Target, stage III sporulation protein D from Clostridium: MSLCNKVQERIIEEANYIITTKHTIRATAKAFNISKSTIYLDVTSRLFSINKDLYYEVRQVLEFNKKWRYSRGGKACQIRKRGKSLND

Starting binder, a nanobody (VHH): QWQLVESGGGLVQAGGSLRLSCTASGFTVSSYSMGWYRQTAGNEREWVAAIFSRGPAVYADSVKGRFTISRDNAKNTVYLQMNSLKPEDTAVYYCAAGHSLRFIESPRRPYWGQGTPVTVSS

Folding the sequences together gives this model.
Amino acid sequence: MSLCNKVQERIIEEANYIITTKHTIRATAKAFNISKSTIYLDVTSRLFSINKDLYYEVRQVLEFNKKWRYSRGGKACQIRKRGKSLND
Amino acid sequence: QWQLVESGGGLVQAGGSLRLSCTASGFTVSSYSMGWYRQTAGNEREWVAAIFSRGPAVYADSVKGRFTISRDNAKNTVYLQMNSLKPEDTAVYYCAAGHSLRFIESPRRPYWGQGTPVTVSS
Repeated sequence: MSLCNKVQERIIEEANYIITTKHTIRATAKAFNISKSTIYLDVTSRLFSINKDLYYEVRQVLEFNKKWRYSRGGKACQIRKRGKSLND
Repeated sequence: QWQLVESGGGLVQAGGSLRLSCTASGFTVSSYSMGWYRQTAGNEREWVAAIFSRGPAVYADSVKGRFTISRDNAKNTVYLQMNSLKPEDTAVYYCAAGHSLRFIESPRRPYWGQGTPVTVSS
């Protein structure tokens, strides 16, 4: 069963936000006032069937952000690095 | 019938400010992503800013820090506050409704207004 139009529209907005801002899932969740796990599900599990091109563009941003998290984990002490994770 | 009406454009000196308004009728601005685009003669429309139906705003790099998009649901109106204007900001500004951003075409043709011209003199 496919997602309803309102849910698909939400997911597309989340994707466009991430692609435009390069923000993490955590920051995106805060911006949309939606749970982190819902954003994660939307852009990793649901988005592919809605728009494949957006899925791959979002994936590139998330992988870049994950690489930054590993390279700056507990050492950089920058607020924007805490809690950022593709897997959370 | 759905309609968007832009207003607030005009002539302003560089460094000045303008506030554009986009009033909708026939639909509720909070139900859609709303955006501002601009166009100079001979060029395609360039995305400037958007505010998503769920609230966050995004901006093109060329206007970030200078322009602010906002929404007043009671007046069914979207605003573009333009500060620190530059001659490069000279264009006709269009309000649009849809879920598209600068690189995604809406499957429903976005509803555009007739545009409001902005001229920034040096």

The site is a mostly helical surface where the target's acidic E9 and E13 lie near polar N16 and a patch formed by Y17, T20, A31 and F32. The binder's S33 in CDR1 and S53 in CDR2 hydrogen-bond to E13, while its F52, P56 and V58, also in CDR2, cover the patch. Residues are numbered sequentially along each chain, not by an antibody scheme.

All structures and binding changes here are computed, and none has been measured. Each design mutates the template, meaning the best design so far, initially the starting binder.

What do F52T and R54V do together in CDR2?

Prediction: Computed binding goes down sharply, so the template stays. The binder's F52 lies against target E13, N16, Y17 and F32, and its R54 touches target F32 and the like-charged R10. The mutant cannot be placed reliably. Losing the broad aromatic surface may outweigh any relief from charge repulsion, although the mutations cannot be judged separately.

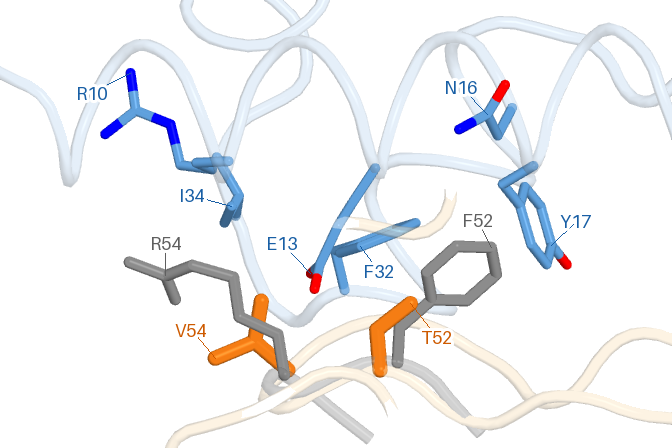
F52T and R54V are laid onto the template's pose, with old side chains gray, new ones orange and target residues, including R10, Y17 and F32, blue. Only one of the repeated predictions is pictured each time, with dashes for its possible hydrogen bonds; the text counts only contacts that most of the models share.

How does the binder respond to S33D with R54Y?

Prediction: It shows a large drop in computed binding, and neither mutation is kept. No dependable pose emerges. In the template, the S33 hydroxyl hydrogen-bonds to target E13, so aspartate would probably set one negative charge against another. What tyrosine does in place of the arginine beside target R10 and F32 is unresolved.

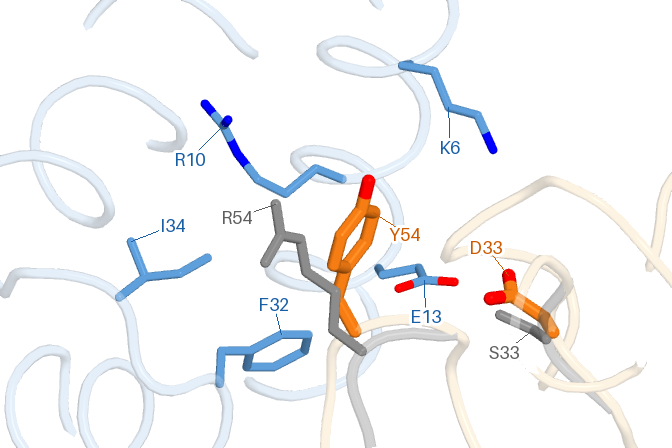
S33D and R54Y are overlaid on the template's pose near target R10, E13 and F32.

What happens with R102L and F103R in CDR3?

Prediction: Computed binding goes up, and this design becomes the template. Beforehand, the binder's R102 has no stable contact and F103 only grazes target I19. Now R103 forms a salt bridge with target E57 and rests against target L54, a setting suited to arginine's charged tip and nonpolar stem. The backbones of binder L102 and I104 also hydrogen-bond to target N16. The loop seems better seated, though either mutation could be responsible.

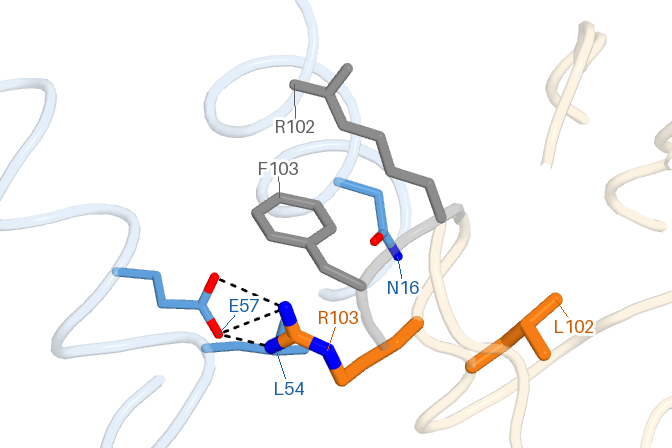
R102L and F103R appear with target N16, L54 and E57, the old binder laid onto the new pose.

And if CDR1 takes S33I alone?

Prediction: Computed binding goes down, so S33 stays. Isoleucine still touches target E13 but has no hydroxyl to maintain serine's hydrogen bond. The bond from the binder's I104 backbone to target N16 also disappears. Nonpolar contact appears to be a poor substitute for a polar partner beside this carboxylate.

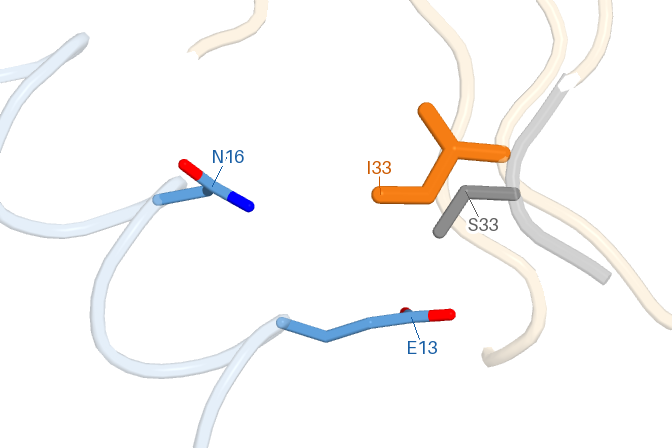
S33I is shown with target E13 and N16.

What is the effect of S53D in CDR2?

Prediction: This mutation sends computed binding far down and is discarded. The binder's S53 hydrogen-bonds to target E13 through both backbone and side chain, whereas the mutant has no trustworthy pose. Replacing a hydrogen-bond donor with an acid probably creates repulsion at E13.

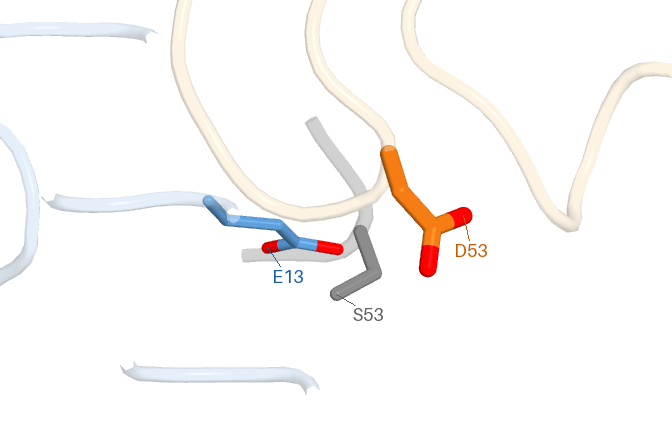
S53D is drawn beside target E13.

How do R103Y and I104V fare in CDR3?

Prediction: Computed binding falls steeply, leaving the template unchanged. Tyrosine keeps the contact with target L54 and hydrogen-bonds to target D53, but cannot form the salt bridge to E57. The binder's V104 loses isoleucine's hold on target N16, and L102 now touches N16 without its backbone bond. The lost charge pair and the looser backbone attachment may both contribute.

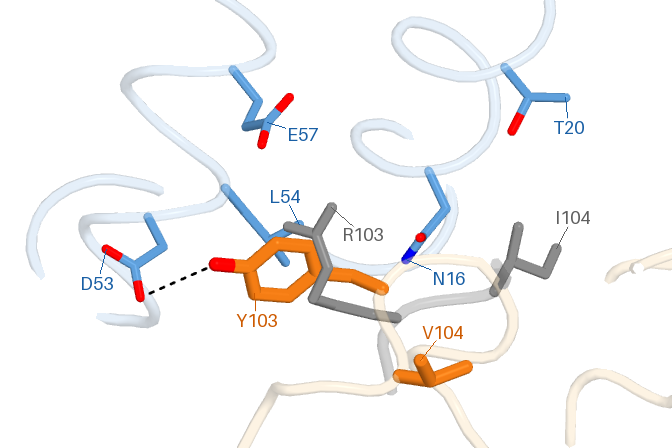
R103Y and I104V are shown among target N16, D53, L54 and E57.

What does E105L do, further along CDR3?

Prediction: Computed binding rises, and L105 joins the template. Glutamate has no lasting contact here, while leucine meets target L54, plausibly a favorable pairing of nonpolar side chains. The pose also shifts: binder H99 and S100 gain hydrogen bonds to target E13 and N16, respectively, and L102 reaches target T20. Meanwhile, binder I104 leaves N16 and V58 leaves T20. The gain may therefore reflect the wider rearrangement too.

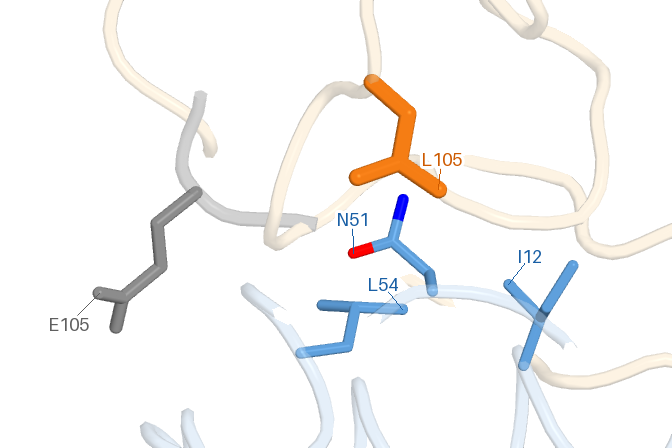
E105L appears with target I12, N51 and L54, the old binder superimposed on the new pose.

What comes of pairing R54S in CDR2 with L102F in CDR3?

Prediction: Computed binding goes down a long way, and the pair is dropped. Serine gives up arginine's contact with target I34, but stays against F32 and adds hydrogen bonding to E13. Phenylalanine keeps the backbone bond to target N16 but loses T20. In the shifted pose, binder F52 leaves target F32, and H99 leaves target E9 and E13. New local bonds apparently fail to offset the wider losses.

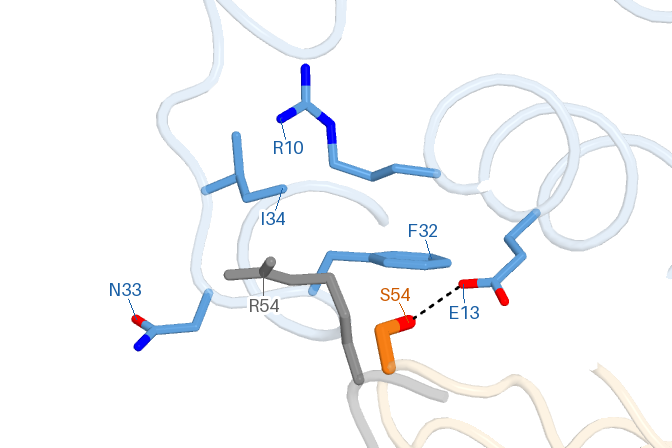
R54S is pictured with target R10, E13, F32 and I34.

What about V58A in CDR2 with H99T in CDR3?

Prediction: The pair takes computed binding sharply down and is not retained. In the template, V58 touches target Y17, and H99 hydrogen-bonds to target E9 and E13. The shorter replacements might fall short of these partners, but without a reliable pose that remains an inference.

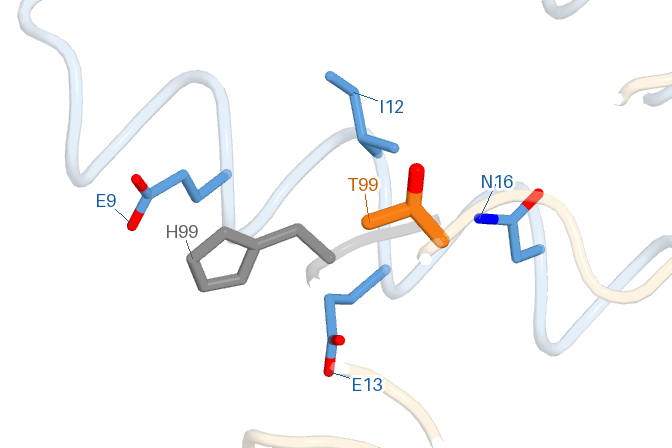
H99T is shown near target E9, I12, E13 and N16.

How does a design with S53R and L105Y compare?

Prediction: Its computed binding is far lower, so the template stands. The mutations replace the serine bonded to target E13 and the leucine touching target L54, and the resulting pose is uncertain. Arginine complements E13 in charge but may be too large for serine's place. Tyrosine's added bulk could also matter.

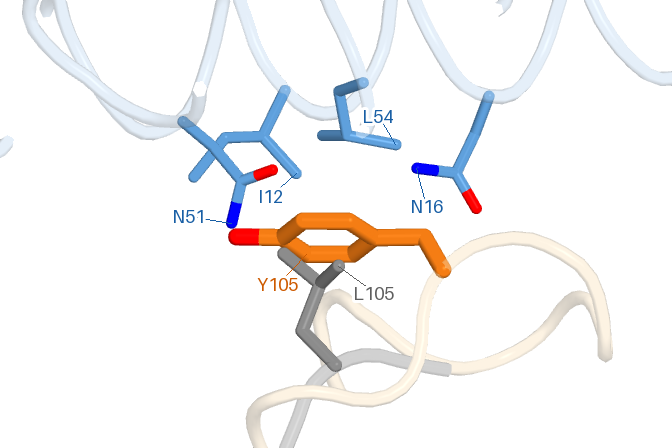
L105Y is laid onto the template's pose beside target I12, N51 and L54.

What follows from S53T with L102I?

Prediction: Computed binding goes up, and both mutations enter the template. Threonine preserves serine's backbone and side-chain bonds to target E13. Isoleucine, like leucine, touches target T20 and bonds through its backbone to N16. Binder V58 also regains T20. These branched side chains may refine the fit, but the nearly unchanged contacts do not show which one helps.

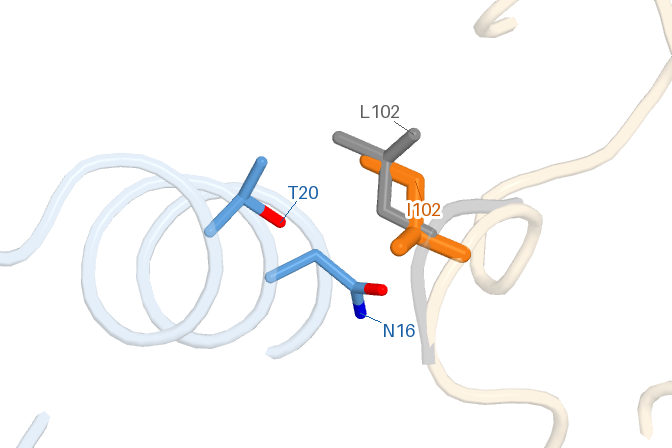
L102I is drawn with target N16 and T20.

What if T53N in CDR2 accompanies R108L in CDR3?

Prediction: A large fall in computed binding follows, and neither is carried forward. Asparagine only brushes target E13, losing threonine's hydrogen bonds. The binder's R108 hydrogen-bonds to target Q8 and lies against I12, whereas leucine loses the bond and scarcely reaches I12. Bonds from binder R54 to the target's F32 backbone and from H99 to target E9 vanish too. Weakened anchoring in either loop could explain the fall.

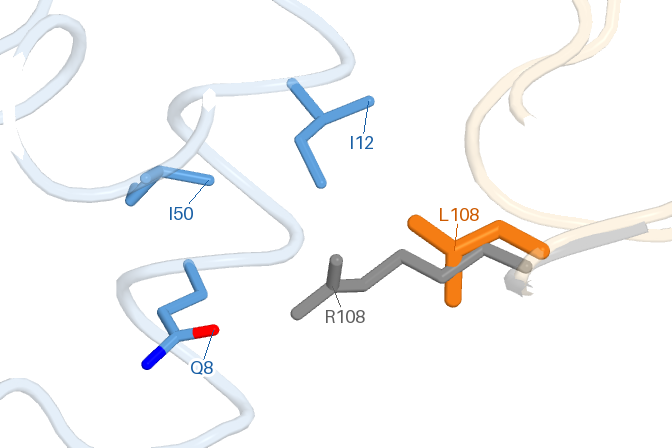
R108L appears beside target Q8, I12 and I50.

How does L105R affect the template?

Prediction: Computed binding goes down, so leucine remains. In this template, L105 nestles against target I12, N51 and L54, while arginine finds no steady partner. The pose shifts, separating binder H99 from target E9 and breaking the R54 bond to the target's F32 backbone. A charged side chain seems less suited to this largely nonpolar spot.

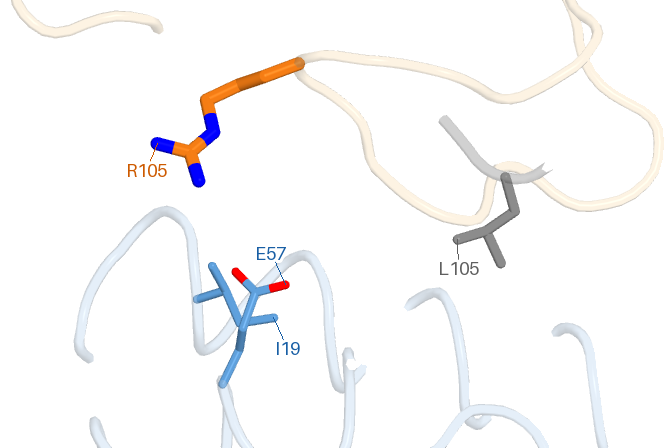
L105R is shown with target I19 and E57, the old binder laid onto the new pose.

What happens when CDR2 takes T53Y?

Prediction: Computed binding goes down by a wide margin, and the template keeps threonine. The binder's T53 hydrogen-bonds to target E13 through its backbone and side chain, while the mutant's position on the target is uncertain. Tyrosine also has a hydroxyl, but carries it at the far end of a large ring, which probably cannot fit this close to E13.

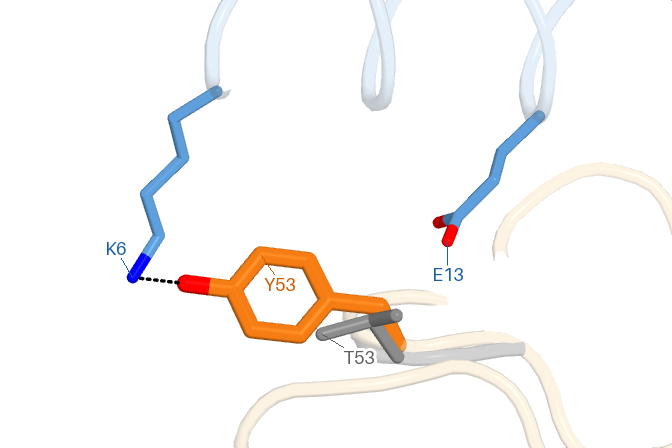
T53Y is pictured with target K6 and E13.

What is the result of A57T in CDR2 with L101I in CDR3?

Prediction: Computed binding moves up, making this the template. Binder position 57 has no stable target contact with either side chain, and position 101 only skims target N16, so their own contacts do not explain the gain. Elsewhere, binder S33 adds a backbone bond to target E13, T53 settles against E13, and V58 reaches target T21. The binder's H99 loses its bond to target E9, and L105 leaves target I12. An indirect effect on loop shape is possible.

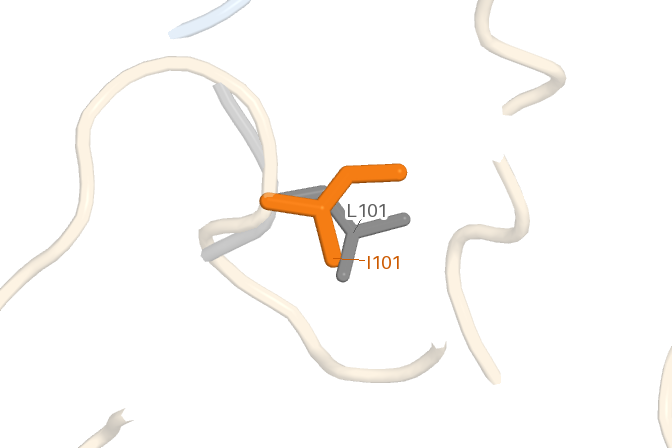
L101I is shown with no target residue near enough to draw.

What does L105R do in this template?

Prediction: It brings computed binding down and is not kept. This time arginine forms a salt bridge with target E57 and retains leucine's contact with L54, though not with N51. Binder R103, however, no longer lies against E57. The arginines may compete here, but the drop in both templates suggests more simply that leucine fits this position better.

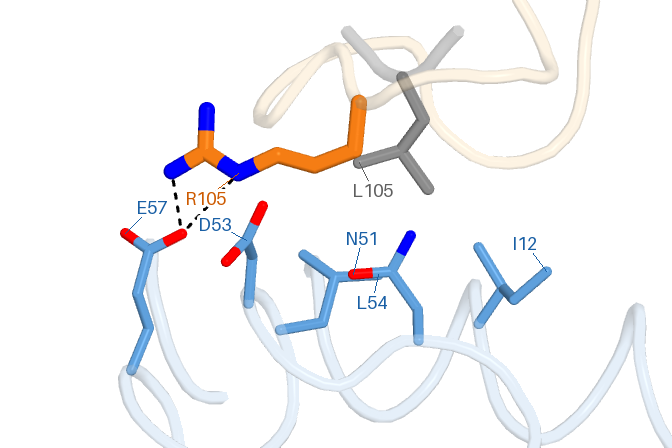
L105R is drawn among target I12, N51, L54 and E57.

The best design carries S53T, A57T, L101I, R102I, F103R and E105L. Its computed binding is far above that of the starting binder, and its interface is predicted with confidence.

Its sequence: QWQLVESGGGLVQAGGSLRLSCTASGFTVSSYSMGWYRQTAGNEREWVAAIFTRGPTVYADSVKGRFTISRDNAKNTVYLQMNSLKPEDTAVYYCAAGHSIIRILSPRRPYWGQGTPVTVSS

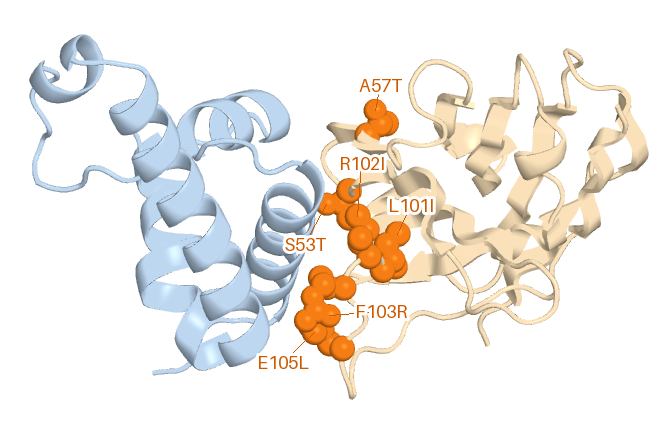
The whole final complex shows the target in pale blue and the binder in pale orange, with side chains that differ from the start as orange spheres.

What does this target want from a binder?

The predictions favor small hydroxyl side chains around target E13: serine at binder position 33 and threonine or serine at 53. Beside them, the favored binder keeps aromatic or nonpolar W47, F52, P56 and V58 over the target's Y17, T20 and F32 patch, with R54 reaching target F32 and I34. Support for these residues comes from contacts and paired mutations, so their individual importance is less certain.

In CDR3, the predictions favor an aliphatic residue at 102 beside target T20, backbone hydrogen bonds to target N16, arginine at 103 for target E57, and leucine at 105 against target L54. Binder H99 and R108 supply polar contacts to target E13 and Q8.

The predictions disfavor acidic or bulky residues at binder position 53, isoleucine at 33 and charged residues at 105. A new hydrogen bond or salt bridge does not ensure that computed binding goes up, especially when existing contacts are lost.